Q: The target is an ImmA/IrrE family metallo-endopeptidase from Microbacteriaceae.

Target sequence: MAGRVDQAALKLLDDRGIPESLSMMDLQRRLQDITGRDLEYYVASNLEGKEIHGVWGSDLEQNVDMVYCPPGNPTVQYFIIQHEHGHMIASPNGAGKNIGANPEIVELLGTAIPLGRRLDFTFQHSDFSAEEERLAEMVGAELAVRVLRYEKGRGKDFQFGRVFER

Starting nanobody, numbered sequentially along the chain: QVQLVESGGGLVQPGGRLRLSCAASGFVRSSYDAQWYRQSPGTERELVAAISPRAWKIDYGDSVKGRFTISRDNAKTTVYLEMNSLKPEDTATYYCSASVVFEQYWGRGTQVTVSS

Backbone model:
Amino acid sequence: MAGRVDQAALKLLDDRGIPESLSMMDLQRRLQDITGRDLEYYVASNLEGKEIHGVWGSDLEQNVDMVYCPPGNPTVQYFIIQHEHGHMIASPNGAGKNIGANPEIVELLGTAIPLGRRLDFTFQHSDFSAEEERLAEMVGAELAVRVLRYEKGRGKDFQFGRVFER
Amino acid sequence: QVQLVESGGGLVQPGGRLRLSCAASGFVRSSYDAQWYRQSPGTERELVAAISPRAWKIDYGDSVKGRFTISRDNAKTTVYLEMNSLKPEDTATYYCSASVVFEQYWGRGTQVTVSS
């Protein structure tokens, strides 16, 4: 019954205090409160055409989380970002435990972040179980609905990803 | 409530220098991309410079590269545009812009006039 995973995602969001309608900026603020780290977003051109669509990593010395997505369709970027938000809600301290950096991701992010920075990327897609990925997908989908509900209530067409590419 | 306020515009001679400031408020800790745009009458608004939250990614329009410098002071929540070697074609209204995820906010603009 797919409703059981949906109920777990809804309960997790309720336990985290995520309202049923919120702006993306409010979601960012709440995620920062949940993780205890700043949260920043980047478009990484080296992700285009790769098997890995989104990346969540942490710089523990700067106390910042970074979410990367490929360039392209803003609607796709929106859902990629919300999936990573799903991981952050489900496992907020997961980025803090370094079991090794994925060399492909370190190389990719090196083009977007100055060389010589230490990055802990212990939470790539390959580091999560199928169950964890499914939960993140369901939480991310519900977050996407709640943000769209907010934007529809304001009568605006939601534009995704445009400013990241600049 | 998000607010962006530009200052520092004015009249300057060719070859001169100006520094624009953009005071930002209402954002989550300096976690926003910032940009400067400009627009002359009868033209489309064009990107001048952009800077990421930690200044790890900085971009410039081709016509200003090497002459203009964008920077930010996150403790003061302020974004700057240092403009050197100003030319008459730099005459425009300069707008501060800030982007948070999928939202973009704009200031009212400040006039820069480069004239003999």

All structures and outcomes here come from computed models of the binding interface, not from measurements.

What is the predicted verdict on the binder replacements Ser31→Asp in CDR1 and Arg54→Tyr in CDR2 together: tighter, looser or the same?

A: Far looser, with no reliable pose predicted. Ser31 hydrogen-bonds to the target's Gln32, while Arg54 forms salt bridges with its Asp38 and Glu40. Removing a positive charge and adding a negative one plausibly suits that acidic patch poorly, though neither replacement is tested alone. The starting design remains the current lead.

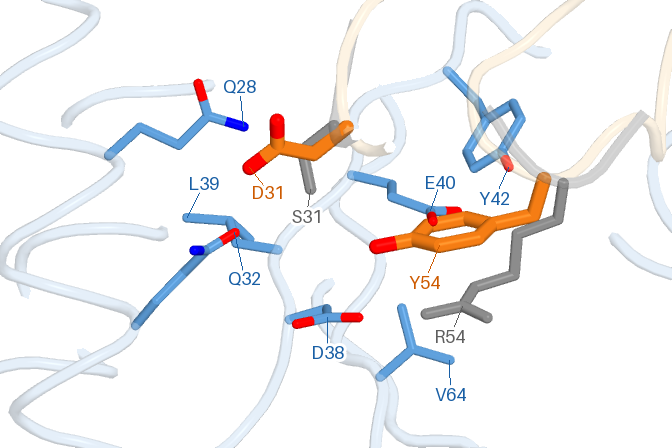
Ser31→Asp and Arg54→Tyr laid onto the earlier pose near Gln32, Asp38 and Glu40, with old side chains gray, new ones orange and target residues blue. Dashes in these pictures mark polar contacts in a single prediction; the description keeps to bonds found in a majority of the models.

Q: Ser31→Ile with Val101→Gln in CDR3: good idea or bad idea for binding?

A: Bad idea; predicted binding drops sharply, and the model cannot place the binder with confidence. Isoleucine lacks serine's hydrogen-bonding hydroxyl, and glutamine puts a polar amide where Val101 nestles against the target's Met24, Tyr41 and Phe164. Either could be responsible.

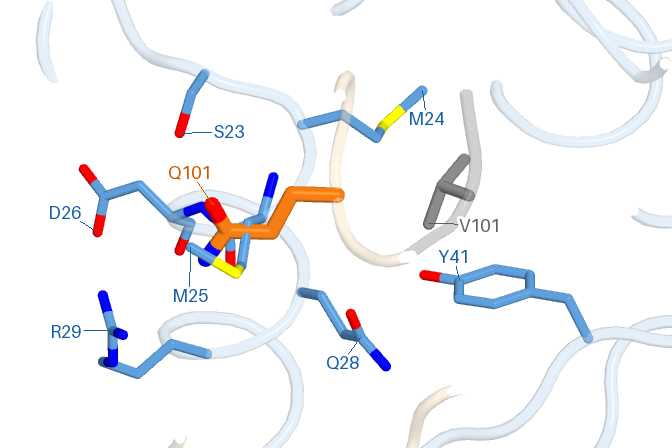
Val101→Gln laid onto the earlier pose, near the target's Met24, Gln28 and Tyr41.

Q: What consequence do Pro53→Leu in CDR2 and Val101→Ile have for binding?

A: Predicted binding becomes much weaker, with no dependable pose. Pro53 rests on the target's Glu40 and may brace its own loop, while isoleucine needs slightly more room than Val101. Both replacements stay hydrophobic, so shape may be the problem, but their effects cannot be separated.

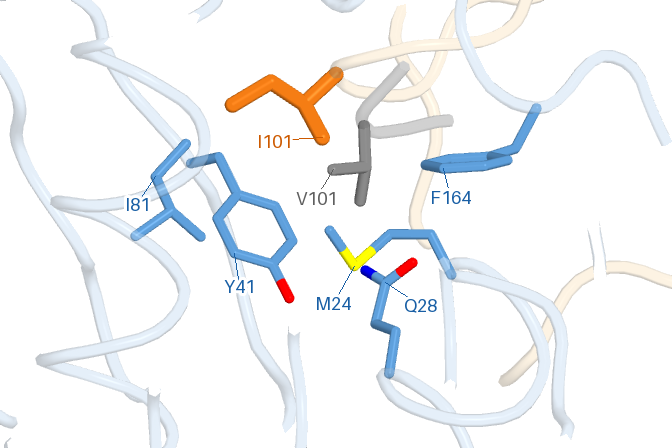
Val101→Ile beside the target's Met24, Tyr41, Ile81 and Phe164.

Q: Does Ser30→Asn in CDR1 improve binding, or is it a liability?

A: It improves predicted binding. Ser30 has no lasting contact, whereas asparagine lies against the target's Asp38 and hydrogen-bonds to it, probably thanks to its longer reach. The binder's Asp59, Ser99 and Val101 also gain packing on the target's Phe164, Arg162 and Phe160, respectively, although Ser31 loses its hydrogen bond. This becomes the current lead.

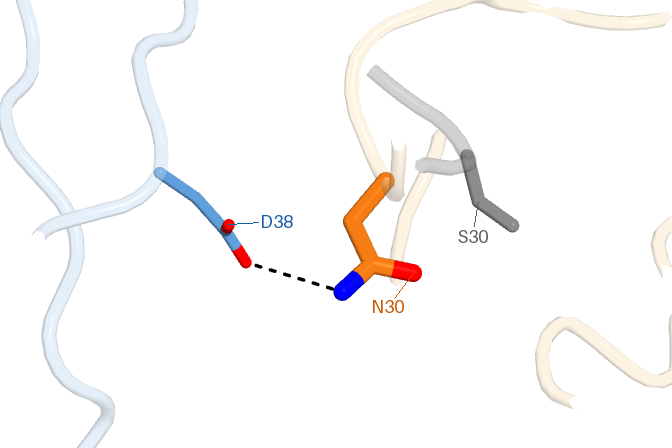
Ser30→Asn beside the target's Asp38.

Q: Does Ser31→Tyr impair binding?

A: Yes, severely in the prediction, which finds no convincing pose. In the current lead, Ser31 only grazes the target's Gln28 and Gln32. An aromatic ring may be too bulky to sit against that helix.

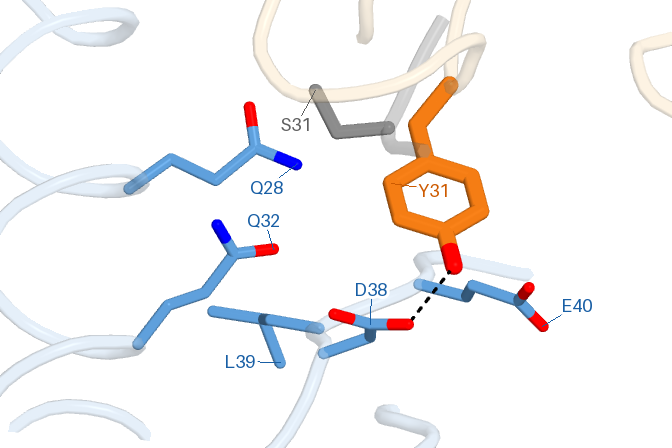
Ser31→Tyr near the target's Gln28, Gln32 and Asp38.

Q: Give a verdict on Ala55→Gly in CDR2: tighter, looser or the same?

A: Looser, by the prediction. Neither residue holds a contact with the target, so the effect is probably indirect, perhaps through a more flexible loop. The binder's Trp56 gains packing on the target's Gly116, but Arg54 now sits near the like-charged target Arg117, and Ser99 leaves Arg162.

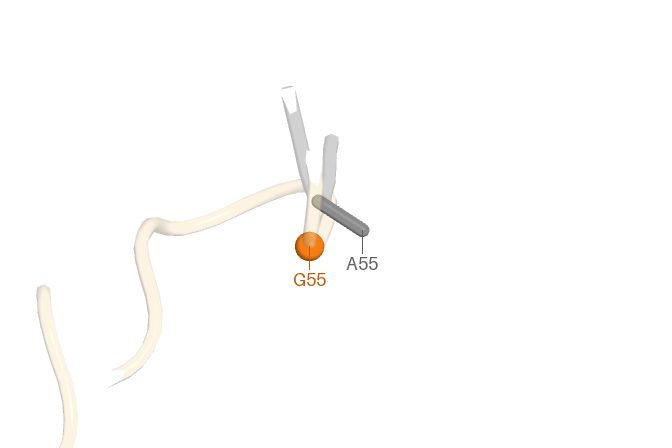
Ala55→Gly, with no target residue close enough to be drawn.

Q: Phe102→Met in CDR3: good idea or bad idea?

A: Bad idea; computed binding falls steeply and the pose becomes uncertain. Phe102 sits among the target's Met24, Tyr78, Ile81, Phe158 and Phe160. Methionine is hydrophobic too, but its flexible chain probably cannot fill this aromatic-rich pocket as a flat ring does.

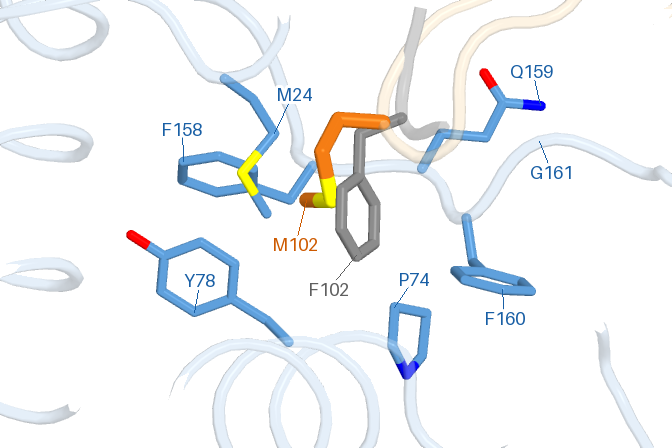
Phe102→Met among the target's Met24, Tyr78, Phe158 and Phe160.

Q: What does Phe102→Pro do to binding?

A: It becomes far weaker in the model, again without a trustworthy pose. Proline is too short to reach across the same pocket, and it constrains the CDR3 backbone. Losing the aromatic ring is the likely common cause with methionine.

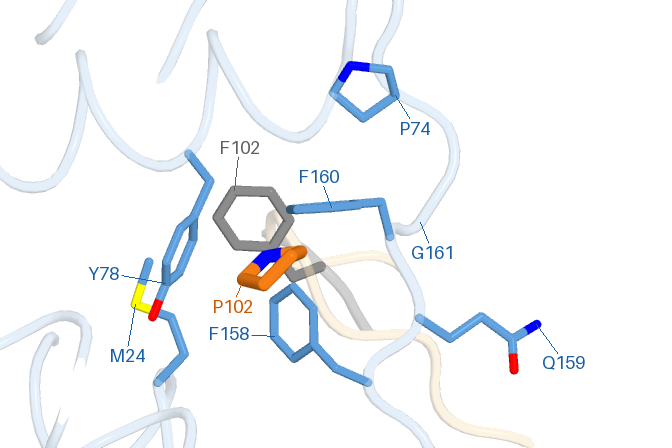
Phe102→Pro near the target's Met24, Tyr78, Phe158 and Phe160.

Q: Is Ser31→Thr an improvement or a liability?

A: A large predicted liability, leaving the binder without a settled position. Threonine keeps the hydroxyl and adds only a methyl group. Serine's light contacts don't explain so big an effect, though there may be very little room beside the target's Gln28 and Gln32.

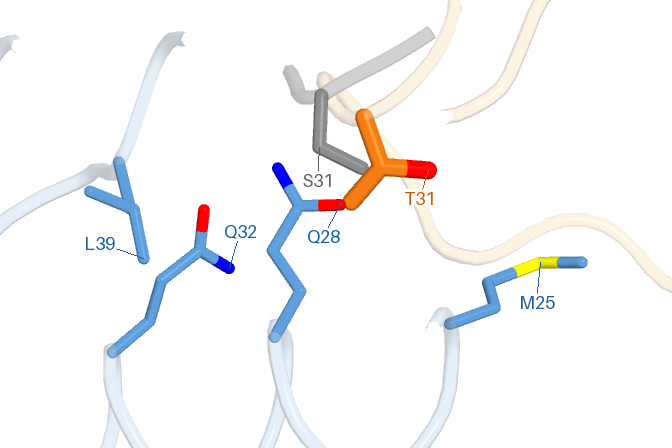
Ser31→Thr beside the target's Gln28, Gln32 and Leu39.

Q: Does Ser31→Glu impair binding?

A: Yes, predicted binding is badly impaired, and no credible pose emerges. Glutamate adds negative charge near the target's Asp38 and Glu40. Yet neutral tyrosine and threonine fare badly too, so size is the better shared explanation.

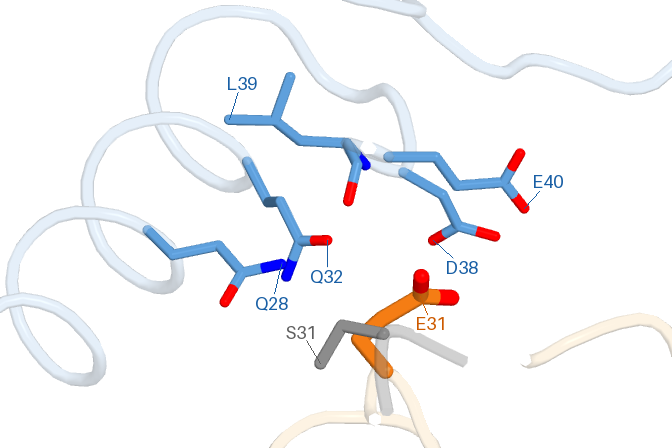
Ser31→Glu near the target's Gln32, Asp38 and Glu40.

Q: Ser31→Thr together with Phe102→Met: tighter, looser or the same?

A: Much looser in the prediction, with the placement unresolved. The pair enlarges the side chain beside the target's Gln32 and removes the ring from the pocket at its Tyr78. Each is damaging alone, and there is no sign that they compensate for each other.

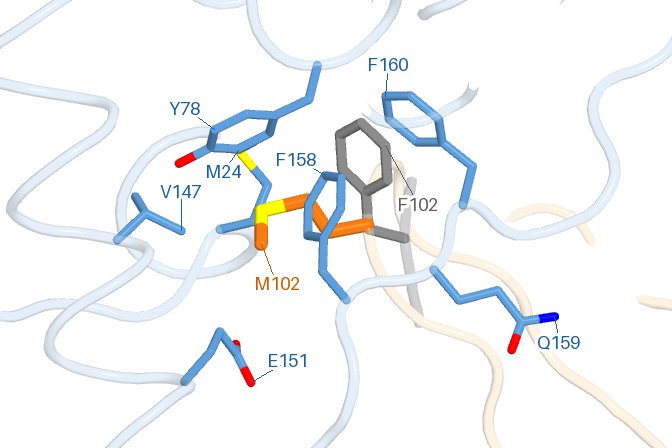
Phe102→Met, one of the paired replacements, near the target's Met24, Tyr78 and Phe160.

Q: Is Arg54→Asn a good idea or a bad one?

A: A bad one; predicted binding drops. Arginine pairs with the target's Asp38 and Glu40 and leans on its Val64, while the short, neutral asparagine merely brushes its Arg117. The binder's Asn30 and Pro53 also lose hold of the acidic pair, which suggests that arginine anchors its neighbors. A new hydrogen bond from the binder's Gly26 backbone to the target's Arg29 does not make up for it.

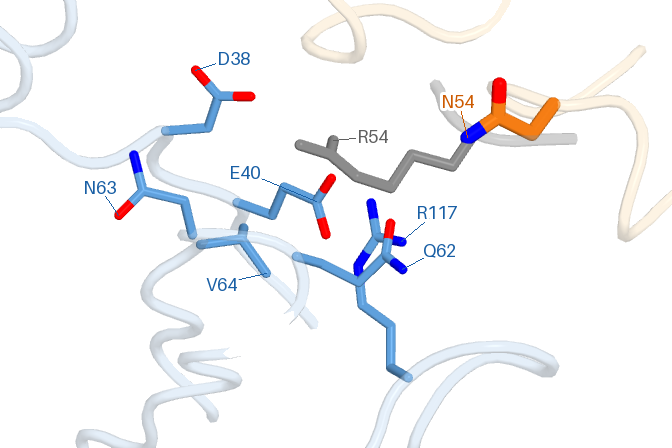
Arg54→Asn near the target's Asp38, Glu40, Val64 and Arg117.

Q: What follows from combining Ala55→Gly with Phe102→Met?

A: Much weaker predicted binding, and no pose to rely on. Ala55 has no steady partner, but Phe102 loses the ring that meets the target's Tyr78 and Phe160. Both replacements hurt separately, and methionine alone is enough to cause a drop of this kind.

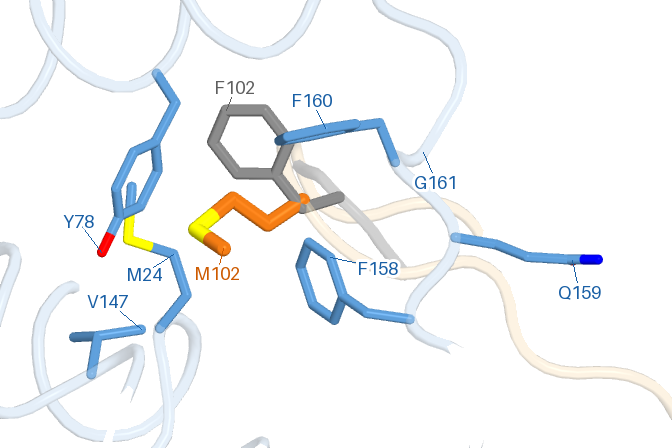
Phe102→Met, the CDR3 half of the pair, near the target's Tyr78, Phe158 and Phe160.

Q: Does Val28→Leu in CDR1 help binding, or is it a liability?

A: It is a major liability in the model, which cannot settle on a pose. Val28 lies against the target's Met25 and Arg29 on a helix face. Leucine reaches farther and may push CDR1 away from that surface.

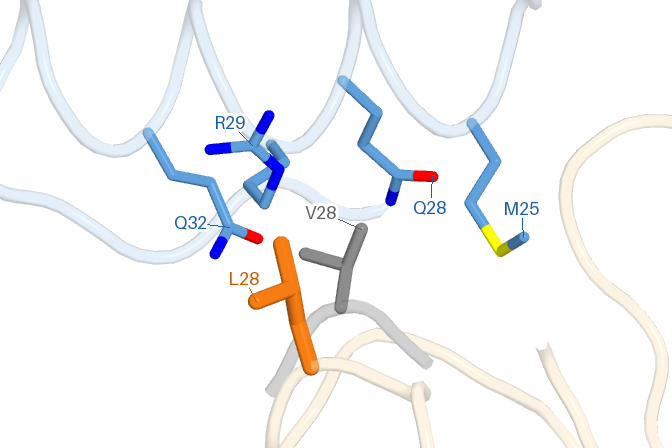
Val28→Leu laid onto the earlier pose beside the target's Met25 and Arg29.

Q: Does Val28→Pro impair binding?

A: No, predicted binding improves. Proline keeps valine's contacts with the target's Met25 and Arg29. The binder's Phe27 now also rests on Met25, and the backbone of its own Arg29 hydrogen-bonds to the target's Gln32, while its Asp59 and Ser99 lose their earlier gains. A compact residue may seat the loop better. This becomes the current lead, retaining Asn30.

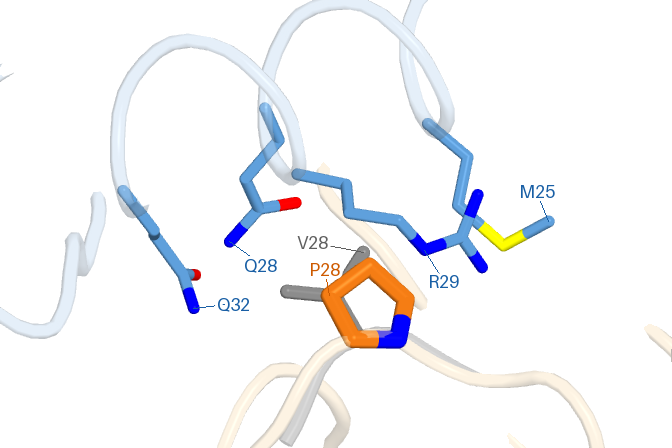
Val28→Pro beside the target's Met25, Arg29 and Gln32.

Q: What is the verdict on Pro28→Thr with Tyr105→Lys in CDR3?

A: Tighter, in the prediction. Thr28 only skims the target's Arg29, giving up proline's packing, while Lys105 lies on the target's Met25 as tyrosine did, presumably through its hydrocarbon stem.

The pose shifts. The binder's Ser31 regains its hydrogen bond to the target's Gln32, its Arg29 trades a backbone hydrogen bond for packing on that glutamine, and its Ser52 meets the target's Tyr42. Meanwhile, the binder's Val2 leaves Met25 and its Asn30 stops hydrogen-bonding to Asp38. The gain may come from this reseating, and neither replacement can be credited alone. Both are carried into the current lead.

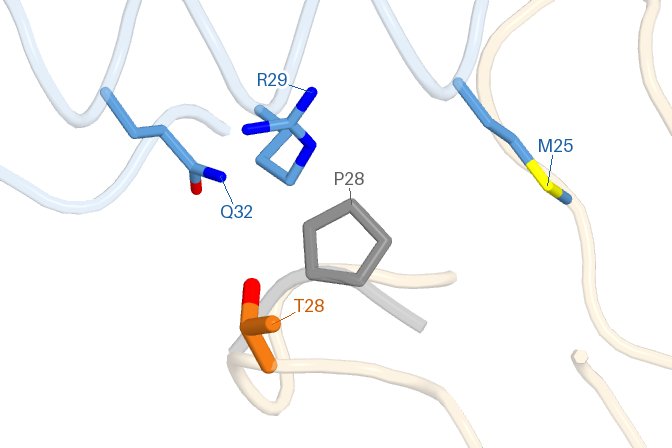
Pro28→Thr near the target's Met25, Arg29 and Gln32.

Q: Arg54→His: good idea or bad idea?

A: Bad idea; predicted binding plunges and the pose is left in doubt. Here Arg54 bridges to the target's Asp38 and Glu40, lies on its Val64 and hydrogen-bonds to its Gln62 backbone. Histidine is shorter and mostly uncharged at neutral pH, so, like asparagine, it probably lacks the reach and charge required.

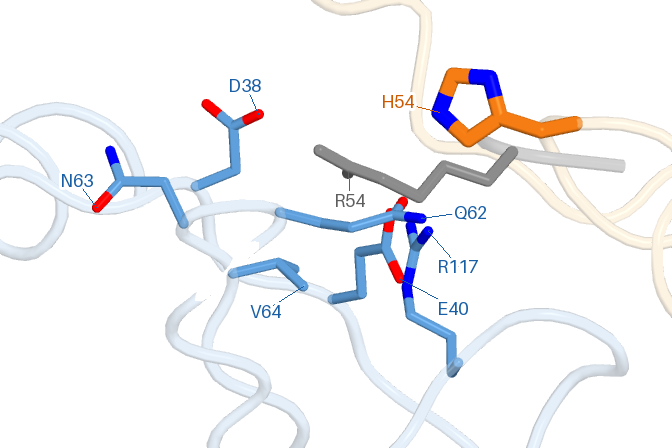
Arg54→His near the target's Asp38, Glu40, Gln62 and Val64.

Q: Which design comes out best overall?

A: The one carrying Val28→Thr, Ser30→Asn and Tyr105→Lys. Its predicted binding is far better than the start's, and its interface is modelled with confidence.

Final sequence: QVQLVESGGGLVQPGGRLRLSCAASGFTRNSYDAQWYRQSPGTERELVAAISPRAWKIDYGDSVKGRFTISRDNAKTTVYLEMNSLKPEDTATYYCSASVVFEQKWGRGTQVTVSS

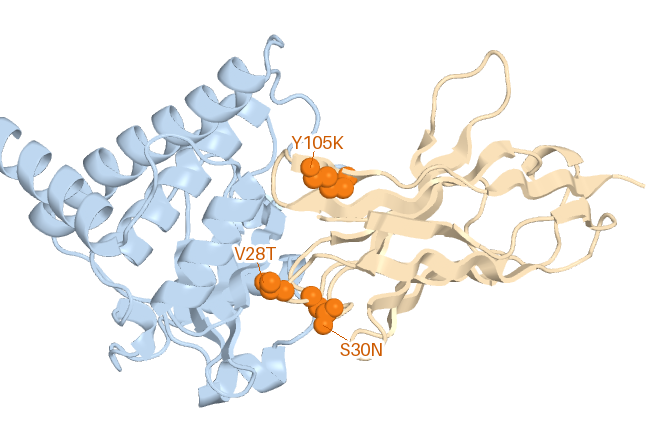
The whole final complex, with the target pale blue, the binder pale orange and the side chains that differ from the start as orange spheres.

Q: What does this target want from a binder?

A: The predictions favor an aromatic ring at binder position 102, in the pocket lined by the target's Met24, Tyr78, Phe158 and Phe160. Beside it, Val101 supplies a compact hydrophobic contact, though its alternatives appear only in pairs. They also favor a long, positive side chain at 54 for the target's Asp38 and Glu40, with the binder's Arg29 adding a salt bridge to Asp38. The binder's Trp56 and its framework residues Tyr37, Leu47 and Tyr60 extend the interface but are never varied.

Along the target helix bearing Met25 and Gln32, the models prefer serine at binder position 31 and a compact residue at 28: proline, or threonine paired with Lys105. Asparagine at 30 helps when introduced, although its hydrogen bond does not survive the shift in pose.

The predictions argue against enlarging Ser31, placing leucine at 28 or glycine at 55, and giving up either the charge and reach of Arg54 or the ring of Phe102.